Reading an antibody interface on an ABM domain-containing protein, one variant at a time

The target is an ABM domain-containing protein from Campylobacterota, and the sequence shown may be only one domain of it. The site poses a mixed chemical problem. Most of it is helix, with acidic glutamates on one side, glutamines through the middle, and a greasy patch of valine, phenylalanine, leucine and tryptophan. A lysine and an aspartate sit in a loop at the edge. A binder has to answer charge, polarity and grease at the same time.

The binder is an antibody Fv with a heavy and a light chain, which touch the target through their CDR loops (H1 to H3 and L1 to L3). Residues are numbered sequentially along each chain as shown. All structures and binding effects described here come from a prediction model; none has been measured in a laboratory.

Target sequence: MVYCIAEFKAKKGKEDELFNILKALETSTHEENGCIQYKVMRKIESPFAEGEHYGIVFNEIWESKEIFETHCQMPYIVQFFQQQCLDKSGLVEKWNVNLFE
Starting design: VH: QVQLQQSGPGLVKPSQTLSLTCGISGDSITNSKAVWNWLRQSPSRGLEWLGRTYYLSRWRNDYAVSMKSRITINPDTSRNQFSLQLNSVTPEDTAVYYCARGQSFLGIPWLQEIAVWGRGTLVTVSS VL: QSVLTQPPSASGTPGQRVTISCSGSSSKIGDDLVNWYQQVPGKPPKLLIYYNYKRPSGVSDRFSGSKSGTSASLAISGLQSEDEADYYCEAGDFTLQRLVFGGGTKLTVL

Predicted complex (target, then binder):
């Protein structure tokens, strides 16, 4: 099993819109073979938090690294990254995708 | 710094197989951020993408539609190189052939920028 | 299959700004992100612009890219004699999962 933490920081004033776009990816992703968990979450206030946080996180669990890599090539995933992360008009300021075991 | 070294014959007879090899220095052929491409260029067709190989937990290959029936691209991890074989060549396959390294976005091989190119190999198909 | 169309030639005088267009039919993903390459005769292509507007390290800010709808443009400001070259646009085609190149534009510096 592999665990993915994908972090997204929205451009100023765009967090709600970005969250809704990310939330919409859950349905199709849950139908993918080998998807164990795929859940978008927002940061809430924490007295224990220190440093910079991006504000929005996908918490993901996949049966294997190969399955996760296949997920990254799915049409709706590629379209999201093209439109929101790579295009100048996209809503994402920063992103980071990390895998854990 | 990543560099690519092409080798292979510059003259091939019609109906034979064109074979080229691309050696890689400064990077590993199993680097999952990289896509290993073959391209060619001729005055009549311009610059054409022929196909790729890349490693994401397993080897993956994609070929141009026009080339699928004749082309094979093989990685060789022990030599850190990848090859092009193009079967049943005709004079229309005469071109300068390039190997090239692209960097993919999140393992999406059609979202790549190709910044590292081999020097090119002129292959002439003639009897 | 997607086609990327470029003018076959372009020209300018030193110091001018020139633009080279790249027009394509729609593909769901590849049409939105265009790469640009410069090729000096006898040399392999050199990456100038990727993902519509980004410049690799070492590429002059005289080169810029932009995109509107299914049309992309490469702009060269402060034209210099060494800019005389062929220029190619390229895009990924998501439907076919392939790379498609434009026919190229030969830039002449007068």
């Amino acid at each position: 099993m592999v665990y993915c933490i994908a972090e997204f920081k929205a451009k100023k004033g765009k967090e709600d819109e970005l969250f809704n776009i990310l939330k919409a990816l859950e349905t199709s992703t849950h139908e993918e073979n080998g998807c164990i968990q795929y859940k978008v979450m927002r940061k809430i206030e924490s007295p224990f938090a220190e440093g910079e946080h991006y504000g929005i996180v996908f918490n993901e669990i996949w049966e294997s690294k190969e399955i996760f890599e296949t997920h990254c090539q799915m049409p709706y995933i590629v379209q999201f990254f093209q439109q929101q992360c790579l295009d100048k008009s996209g809503l994402v300021e920063k992103w980071n995708v990390n895998l854990f075991e | 710094q990543v560099q690519l070294q092409q080798s292979g014959p510059g003259l091939v007879k019609p109906s034979q197989t064109l074979s080229l090899t691309c050696g890689i220095s400064g990077d590993s052929i199993t680097n999952s951020k990289a896509v290993w491409n073959w391209l060619r260029q001729s005055p009549s067709r311009g610059l054409e993408w022929l196909g790729r190989t890349y490693y994401l937990s397993r080897w993956r290959n994609d070929y141009a539609v026009s080339m699928k029936s004749r082309i094979t691209i093989n990685p060789d991890t022990s030599r850190n190189q990848f090859s092009l074989q193009l079967n049943s060549v005709t004079p229309e396959d005469t071109a300068v052939y390039y190997c090239a390294r692209g960097q993919s976005f999140l393992g999406i091989p059609w979202l790549q920028e190709i910044a590292v190119w081999g020097r090119g190999t002129l292959v002439t198909v003639s009897s | 299959q997607s086609v990327l169309t470029q003018p076959p030639s372009a020209s300018g005088t030193p110091g001018q700004r020139v633009t080279i267009s790249c027009s394509g039919s729609s593909s769901k993903i590849g049409d939105d992100l265009v790469n640009w390459y410069q090729q000096v005769p006898g040399k392999p292509p050199k990456l100038l612009i990727y993902y519509n507007y980004k410049r690799p390290s070492g590429v002059s800010d005289r080169f810029s890219g932009s995109k509107s709808g299914t049309s992309a443009s490469l702009a060269i400001s402060g034209l210099q004699s060494e800019d005389e070259a062929d220029y190619y646009c390229e895009a990924g085609d998501f439907t076919l999962q392939r790379l498609v190149f434009g026919g190229g534009t030969k830039l002449t510096v007068l």

In the starting model, CDR-H2 faces the acidic side: heavy Ser57 hydrogen-bonds to target Glu69, and heavy Arg58 forms a salt bridge with target Glu66. CDR-H3 covers the greasy patch, with heavy Phe105 against target Phe81, Leu86 and Trp95. The light chain covers the edge near target Leu86 and Lys88. Each variant below is built on the running best, which at first is this design.

Q: Heavy Arg60 sits in CDR-H2 and light Gly30 in CDR-L1. What does a variant with phenylalanine in place of heavy Arg60 and asparagine in place of light Gly30 do?

A: Its predicted affinity falls sharply, and the starting design remains the running best. Heavy Arg60 had only grazed target Glu66, Glu69, Thr70 and Gln73, while light Gly30 had no lasting contact. The model finds no reliable placement for the variant, so its new contacts can't be read. Losing a positive charge beside two glutamates may contribute, but the two replacements are not separated.

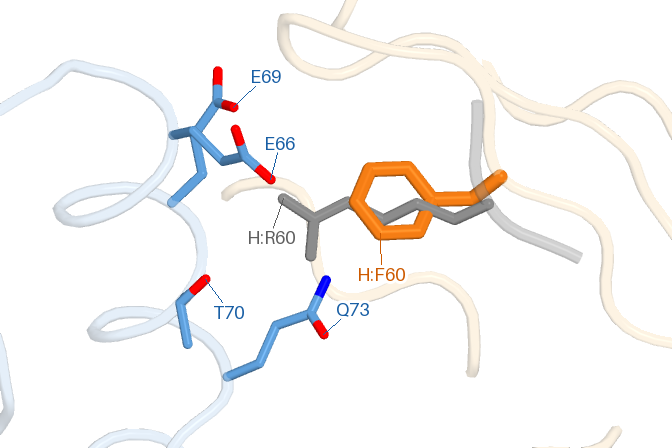
Phenylalanine in place of heavy Arg60, with the old side chain in gray, the new one in orange, and target Glu66, Glu69, Thr70 and Gln73 in blue. Throughout, dashed lines are the polar contacts of just the one model drawn; the text counts only contacts that most of the models share.

Q: What if the same position is simply emptied, with glycine in place of heavy Arg60 and nothing else altered?

A: This replacement is predicted to be strongly deleterious, and it is not kept. Glycine has no side chain to reach the target, and its neighbors shift too: heavy Tyr54 loses a hydrogen bond to target Gln73, and heavy Ser57 loses its backbone hydrogen bond to Glu69. Because this is a single replacement, the predicted loss belongs to it. The likely reason is the missing positive charge near the glutamates.

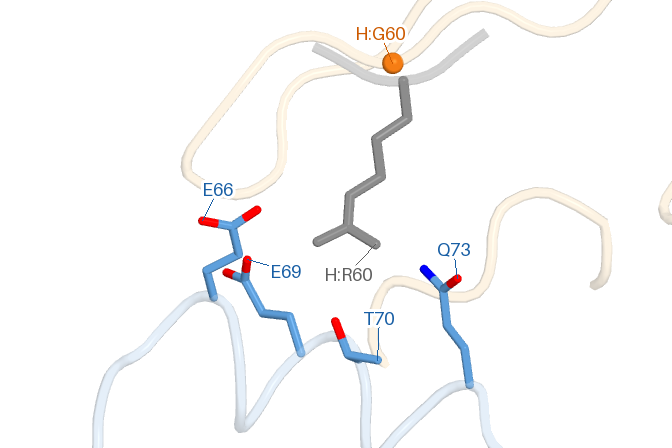
Glycine in place of heavy Arg60, with target Glu66, Glu69, Thr70 and Gln73.

Q: Heavy Pro109 lies in CDR-H3. How does valine in place of heavy Pro109 fare?

A: Predicted binding is improved, and valine 109 is carried forward. The proline only brushed target Gln73, whereas the valine's backbone hydrogen-bonds to it. Heavy Arg60 now hydrogen-bonds to Thr70 and to the backbone of Glu66, and heavy Ile108 reaches Phe81, though heavy Tyr54 gives up its bond to Gln73. Proline lacks the backbone N-H that valine has, which may be part of the reason.

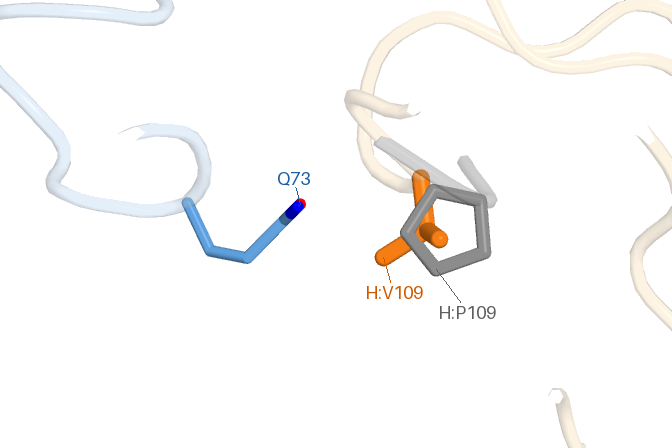
Valine in place of heavy Pro109, with target Gln73.

Q: Now four replacements arrive together: threonine in place of heavy Ser104 and proline in place of heavy Leu106, both in CDR-H3, asparagine in place of light Asp32 in CDR-L1, and aspartate in place of light Tyr53 in CDR-L2. What is the net effect?

A: The variant is inferior by the score, and none of the four is kept. Proline 106 loses the contact that leucine made with target Phe81, and heavy Ile108 drops away from Cys72. The light chain gains: asparagine 32 hydrogen-bonds to Gln82, and aspartate 53 forms a salt bridge with Lys88, although tyrosine's bond to the backbone of Leu86 goes. Lost greasy contact in CDR-H3 may outweigh these gains, but no single replacement can be blamed.

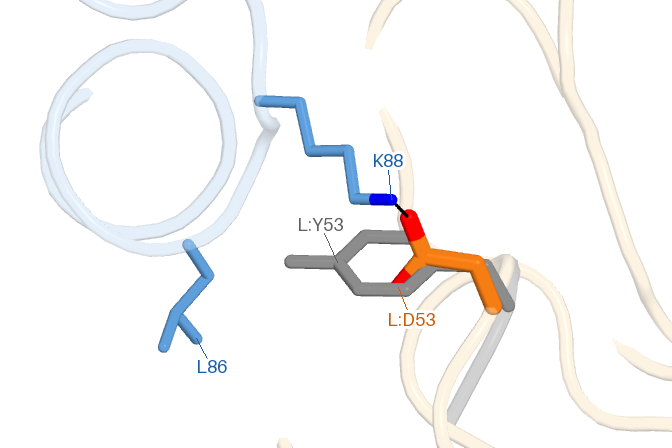
Aspartate in place of light Tyr53, with target Leu86 and Lys88.

Q: Two greasy CDR-H3 residues are altered, with tryptophan in place of heavy Ile108 and glutamate in place of heavy Leu111. Does the interface accept them?

A: Predicted affinity falls by a large margin, so both original residues stay. Tryptophan 108 keeps target Cys72 and Phe81 and hydrogen-bonds to the backbone of Cys72, but loses Val78. Glutamate 111 hydrogen-bonds to Gln82 and also loses Val78. A negative charge suits a greasy patch poorly, which may explain some of the drop, though the pair was tried only together.

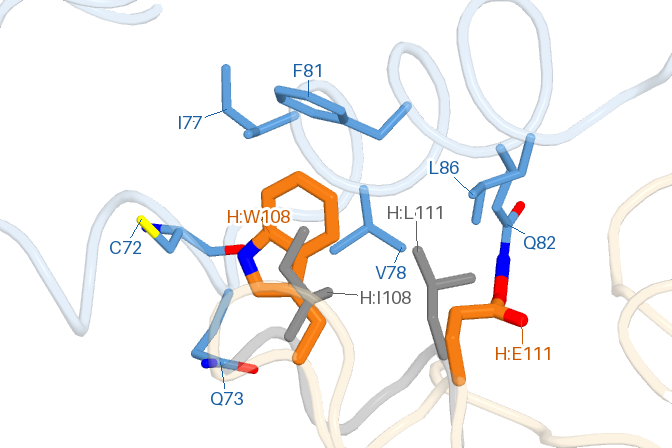
Tryptophan in place of heavy Ile108 and glutamate in place of heavy Leu111, with target Cys72, Gln73, Ile77, Val78, Phe81, Gln82 and Leu86.

Q: What follows from threonine in place of heavy Ser57 in CDR-H2, combined with tyrosine in place of heavy Leu111 in CDR-H3?

A: The combination is predicted to be strongly deleterious, and the running best is unchanged. Heavy Ser57 had rested on target Glu66 and made both backbone and side-chain hydrogen bonds to Glu69, while heavy Leu111 lay against Val78 and Gln82. The model no longer settles on a trustworthy pose. Both new side chains are larger, so crowding is a possible reason, but neither can be singled out.

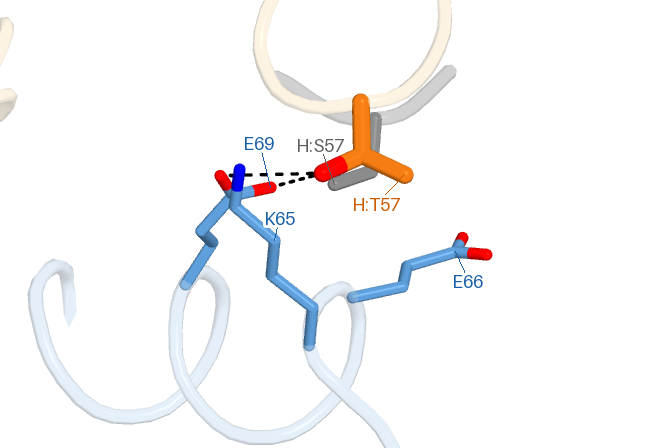
Threonine in place of heavy Ser57, with target Lys65, Glu66 and Glu69.

Q: Light Lys54 is in CDR-L2. What does serine in place of light Lys54 change?

A: Very little: predicted binding is essentially unchanged, and the replacement is not adopted. The lysine merely skimmed target Leu86, and the serine has no lasting contact. Elsewhere, light Lys67 gains a salt bridge with Asp87 while light Tyr53 loses its hydrogen bond to the backbone of Leu86. With so little contact to begin with, this lysine probably contributes little here.

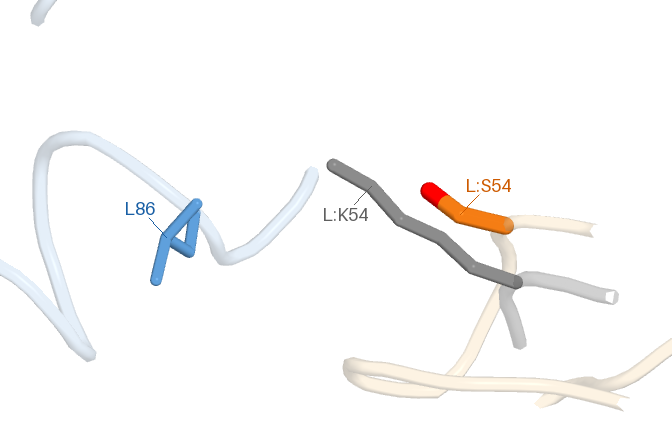
Serine in place of light Lys54, with target Leu86.

Q: Back in CDR-H2, how does a variant with aspartate in place of heavy Leu56 and tyrosine in place of heavy Arg60 score?

A: Far below the running best, which stands; the predicted loss of affinity is large. Heavy Leu56 had lain against target Glu69, and heavy Arg60 had bridged to Glu69 while hydrogen-bonding to Thr70 and the backbone of Glu66. No dependable pose emerges for the variant. Aspartate brings a negative charge toward a glutamate, and tyrosine removes a positive one, so charge is a reasonable suspect for the pair.

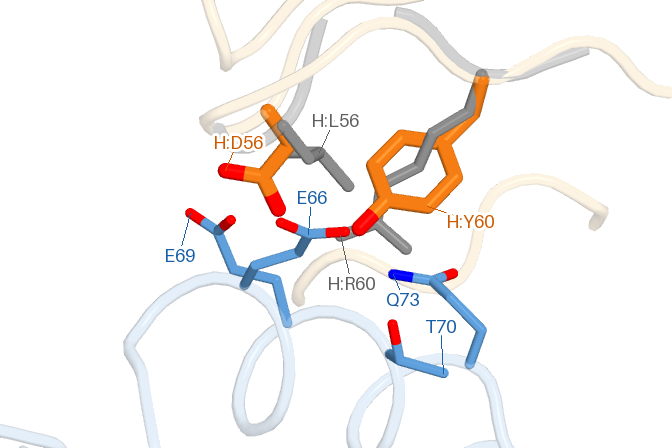
Tyrosine in place of heavy Arg60 and aspartate in place of heavy Leu56, with the variant laid onto the earlier design's pose and target Glu66, Glu69, Thr70 and Gln73.

Q: In the light chain, what do lysine in place of light Asp32 in CDR-L1 and histidine in place of light Tyr51 in CDR-L2 do together?

A: The pair is predicted to be neutral, and neither is carried forward. Position 32 skims target Gln82 before and after, even with its charge reversed. Histidine 51 touches Leu86 more lightly than tyrosine did. Light Lys67 gains a salt bridge with Asp87, and light Tyr53 loses its bond to the backbone of Leu86. Position 32 may simply be too peripheral for its charge to matter much.

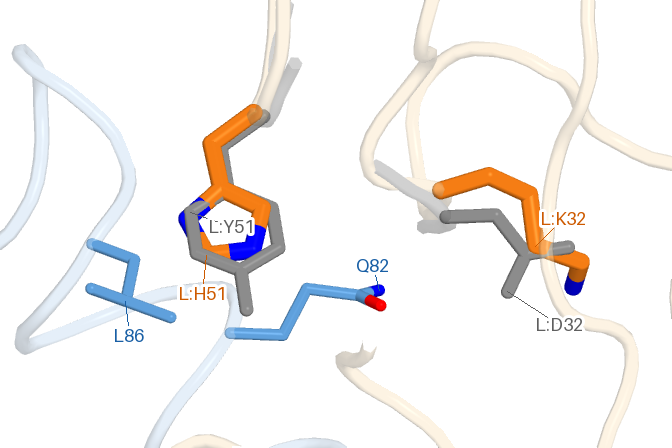
Lysine in place of light Asp32 and histidine in place of light Tyr51, with target Gln82 and Leu86.

Q: Consider isoleucine in place of heavy Leu111 in CDR-H3, glutamate in place of light Asp31 in CDR-L1, and tyrosine in place of light Lys54 in CDR-L2. Where does this variant land?

A: It is superior by the score, and all three replacements join the running best. Isoleucine 111 keeps target Val78 and Gln82 and adds Leu86. The light chain is less tidy: glutamate 31 only skims Gln82 and Gln83, where aspartate had hydrogen-bonded to both, and tyrosine 54 touches Leu86 as lightly as lysine did. Light Tyr53 trades its bond to the backbone of Leu86 for contact with Asp87. The wider greasy contact at 111 may help, but the credit can't be assigned.

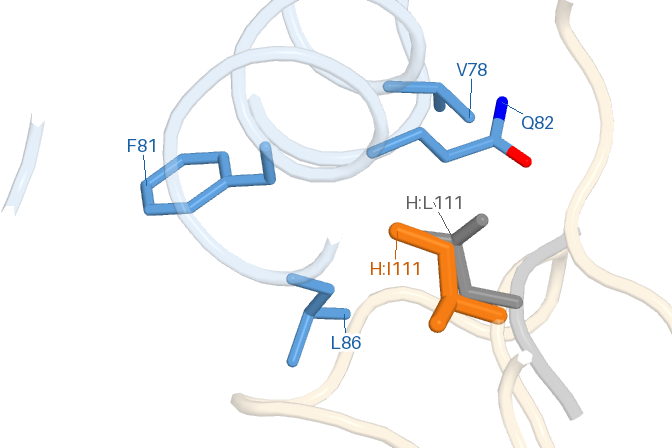
Isoleucine in place of heavy Leu111, with target Val78, Phe81, Gln82 and Leu86.

Q: Light Leu33 lies in CDR-L1. Does methionine in place of light Leu33 matter on its own?

A: Not noticeably; predicted affinity neither rises nor falls, and leucine stays for now. Methionine still lies against target Gln82 and Leu86, though the backbone hydrogen bond to Gln82 is gone. Both side chains are greasy and similar in size, which probably explains the tie.

Q: What comes of proline in place of heavy Arg60 in CDR-H2 together with tyrosine in place of heavy Leu106 in CDR-H3?

A: Predicted binding is greatly reduced, and both are dropped. Proline 60 has no lasting contact, so arginine's bonds to target Glu66, Glu69 and Thr70 vanish. Tyrosine 106 moves from Phe81 to Trp95, heavy Ile108 leaves Cys72, and light Tyr53 leaves Asp87. The lost positive charge is a likely factor, given what glycine alone did at position 60, but the share due to tyrosine is unknown.

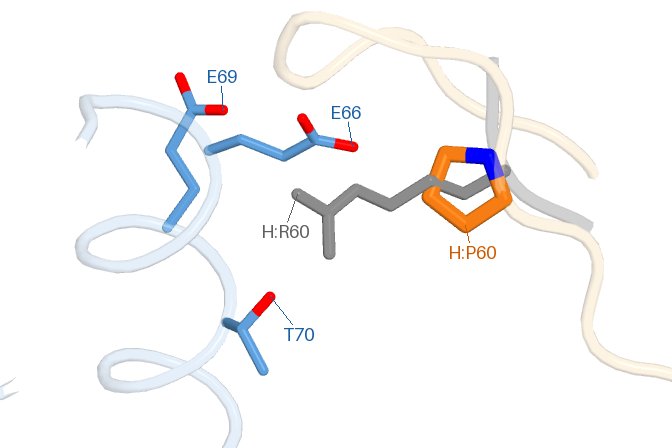
Proline in place of heavy Arg60, with target Glu66, Glu69 and Thr70.

Q: Next come glutamine in place of heavy Ser57 in CDR-H2, isoleucine in place of heavy Phe105 in CDR-H3, and aspartate in place of light Tyr53 in CDR-L2. How do they do as a set?

A: The set is far inferior by the score and is not retained. Glutamine 57 loses both hydrogen bonds to target Glu69, resting on it and Lys65 instead. Isoleucine 105 keeps Leu86 but loses Phe81 and Trp95, and heavy Arg60 loses its bonds to Thr70 and the backbone of Glu66. Aspartate 53 still sits against Lys88, with a backbone hydrogen bond to it. Lost polar and aromatic contacts fit the result, without showing which replacement costs most.

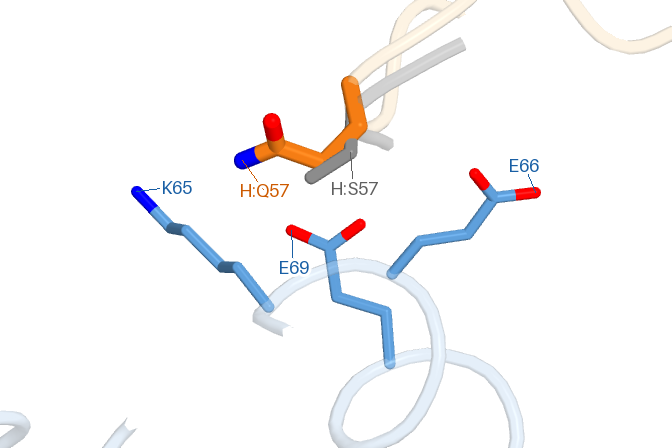
Glutamine in place of heavy Ser57, with target Lys65, Glu66 and Glu69.

Q: Four light-chain replacements are made at once: leucine in place of light Asp32 and methionine in place of light Leu33 in CDR-L1, aspartate in place of light Tyr53 in CDR-L2, and glycine in place of light Arg98 in CDR-L3. What is predicted?

A: The group is predicted to be beneficial, and all four enter the running best. Methionine 33 keeps its backbone bond to target Gln82 and its contact with Leu86, and adds Asp87. Aspartate 53 forms a salt bridge with Lys88, while light Glu31 gains backbone hydrogen bonds to Gln79 and Gln82. Leucine 32 only skims Val78 and Gln82, and position 98 has no lasting contact in either form. Opposite charges at 53 and Lys88 may help, but the effect belongs to the group.

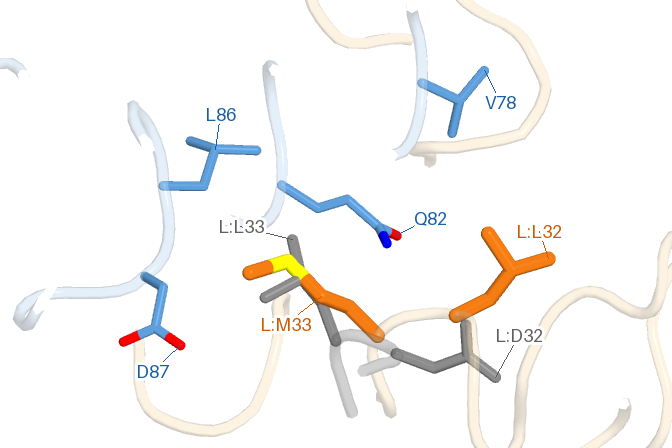
Methionine in place of light Leu33 and leucine in place of light Asp32, with target Val78, Gln82, Leu86 and Asp87.

Q: What does a variant with valine in place of heavy Trp110 in CDR-H3 and isoleucine in place of light Met33 in CDR-L1 do?

A: Its predicted affinity drops steeply, so tryptophan and methionine remain. Valine 110 keeps target Val78 but loses Gln73. Isoleucine 33 keeps Gln82 and Leu86 but loses Asp87 and the backbone bond to Gln82. Light Glu31 and Tyr54 also lose contacts, while light Phe94 gains Gln82 and light Gln97 bonds to the backbone of Gln73. The smaller side chain at 110 may leave surface uncovered, though the two replacements can't be told apart.

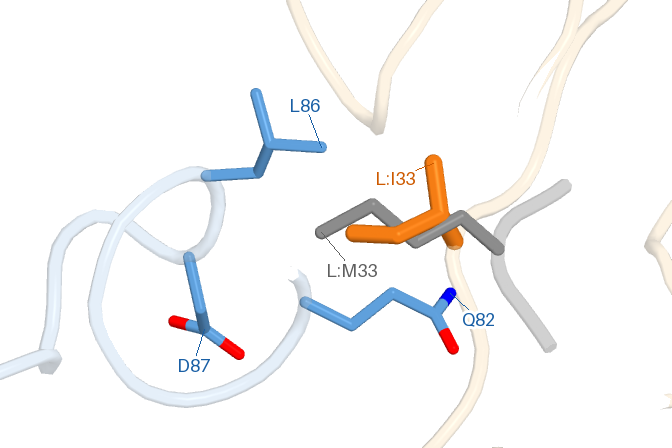
Isoleucine in place of light Met33, with target Gln82, Leu86 and Asp87.

Q: Suppose isoleucine replaces heavy Ser57 and leucine replaces heavy Arg58 in CDR-H2, tyrosine replaces heavy Trp110 in CDR-H3, and methionine replaces light Tyr51 in CDR-L2. What then?

A: The result is predicted to be strongly deleterious, and nothing is carried forward. Isoleucine 57 keeps a backbone hydrogen bond to target Glu69 but loses the side-chain one. Leucine 58 still rests on Glu66 without the salt bridge. Tyrosine 110 and methionine 51 keep their predecessors' contacts. Greasy side chains facing glutamates are a plausible cause, though all four replacements came together.

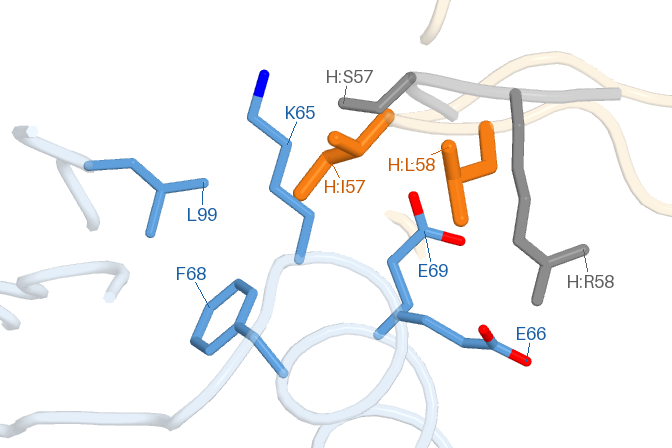
Isoleucine in place of heavy Ser57 and leucine in place of heavy Arg58, with the old binder laid onto the new pose and target Lys65, Glu66, Phe68, Glu69 and Leu99.

Q: Two CDR-H3 positions are altered, with threonine in place of heavy Ser104 and valine in place of heavy Gln112. Can they shift the score?

A: They do: predicted binding is improved, and both are adopted. Yet neither position has a lasting contact with the target, before or after. The contacts offer no explanation, and the two effects are not separated.

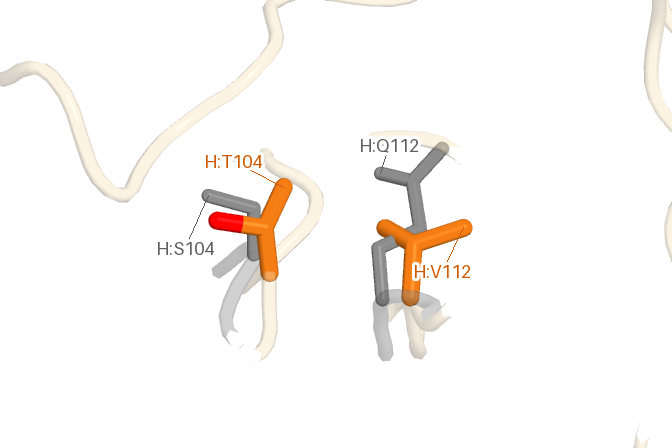
Threonine in place of heavy Ser104 and valine in place of heavy Gln112, with no target residue close enough to be drawn.

Q: How does the interface take lysine in place of heavy Arg58 in CDR-H2, phenylalanine in place of light Leu32 in CDR-L1, and phenylalanine in place of light Tyr51 in CDR-L2?

A: With indifference: the trio is predicted to be neutral, and the running best is kept. Lysine 58 preserves the salt bridge with target Glu66, phenylalanine 51 still lies against Leu86, and position 32 still only skims Gln82. Keeping the positive charge and the aromatic ring probably accounts for the tie.

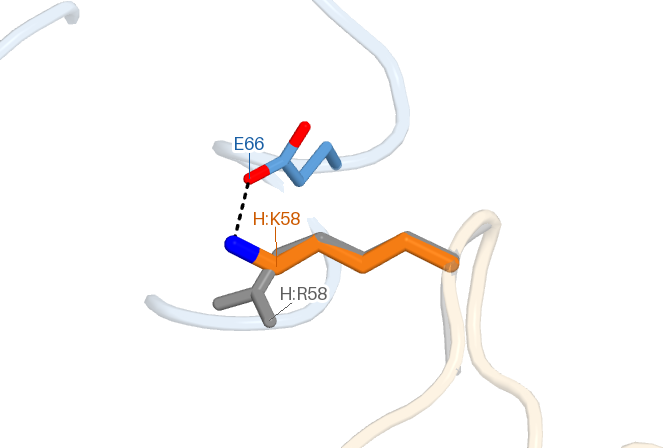
Lysine in place of heavy Arg58, with target Glu66.

The overall best is therefore the variant that gained threonine 104 and valine 112. Relative to the start, its heavy chain carries threonine 104, valine 109, isoleucine 111 and valine 112, and its light chain carries glutamate 31, leucine 32, methionine 33, aspartate 53, tyrosine 54 and glycine 98. Its predicted affinity is far higher than the starting design's, and its modelled interface is confident. Whether it binds in reality is unknown.

Final design: VH: QVQLQQSGPGLVKPSQTLSLTCGISGDSITNSKAVWNWLRQSPSRGLEWLGRTYYLSRWRNDYAVSMKSRITINPDTSRNQFSLQLNSVTPEDTAVYYCARGQTFLGIVWIVEIAVWGRGTLVTVSS VL: QSVLTQPPSASGTPGQRVTISCSGSSSKIGELMVNWYQQVPGKPPKLLIYYNDYRPSGVSDRFSGSKSGTSASLAISGLQSEDEADYYCEAGDFTLQGLVFGGGTKLTVL

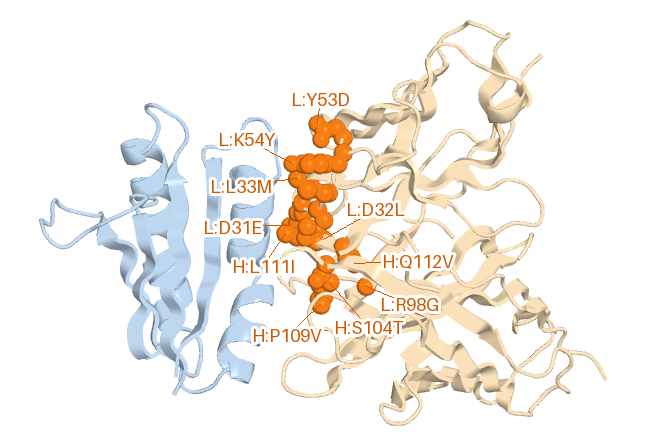
The whole final complex, with the target in pale blue, the binder in pale orange, and the side chains that differ from the start as orange spheres.

What does this target want from a binder? On the acidic side, the predictions favor positive charge. Arginine at heavy 60 is the clearest case, since glycine alone was costly there and every other replacement sat in a variant that scored far worse. At heavy 58, lysine seems to serve as well as arginine, while leucine appeared only in a poor combination. Small, polar serine looks best at heavy 57, although its three alternatives were never tested alone.

Against the greasy patch, the predictions favor phenylalanine at heavy 105, leucine at 106, isoleucine at 108 and 111, and tryptophan at 110, all with the doubt that comes from combined replacements. Valine over proline at heavy 109 is better supported, having been tested alone. In the light chain, leucine and methionine are interchangeable at 33 when tested singly, and an aromatic residue at 51 suits target Leu86. Aspartate at 53 can pair with target Lys88, but it appeared in both better and worse variants. Light 32 seems tolerant.

The predictions advise against removing the positive charge at heavy 60, and more tentatively against placing acidic residues at heavy 56 or 111. Heavy 104 and 112 add a caution: replacements that never touch the target can still move the prediction, for reasons the contacts do not show.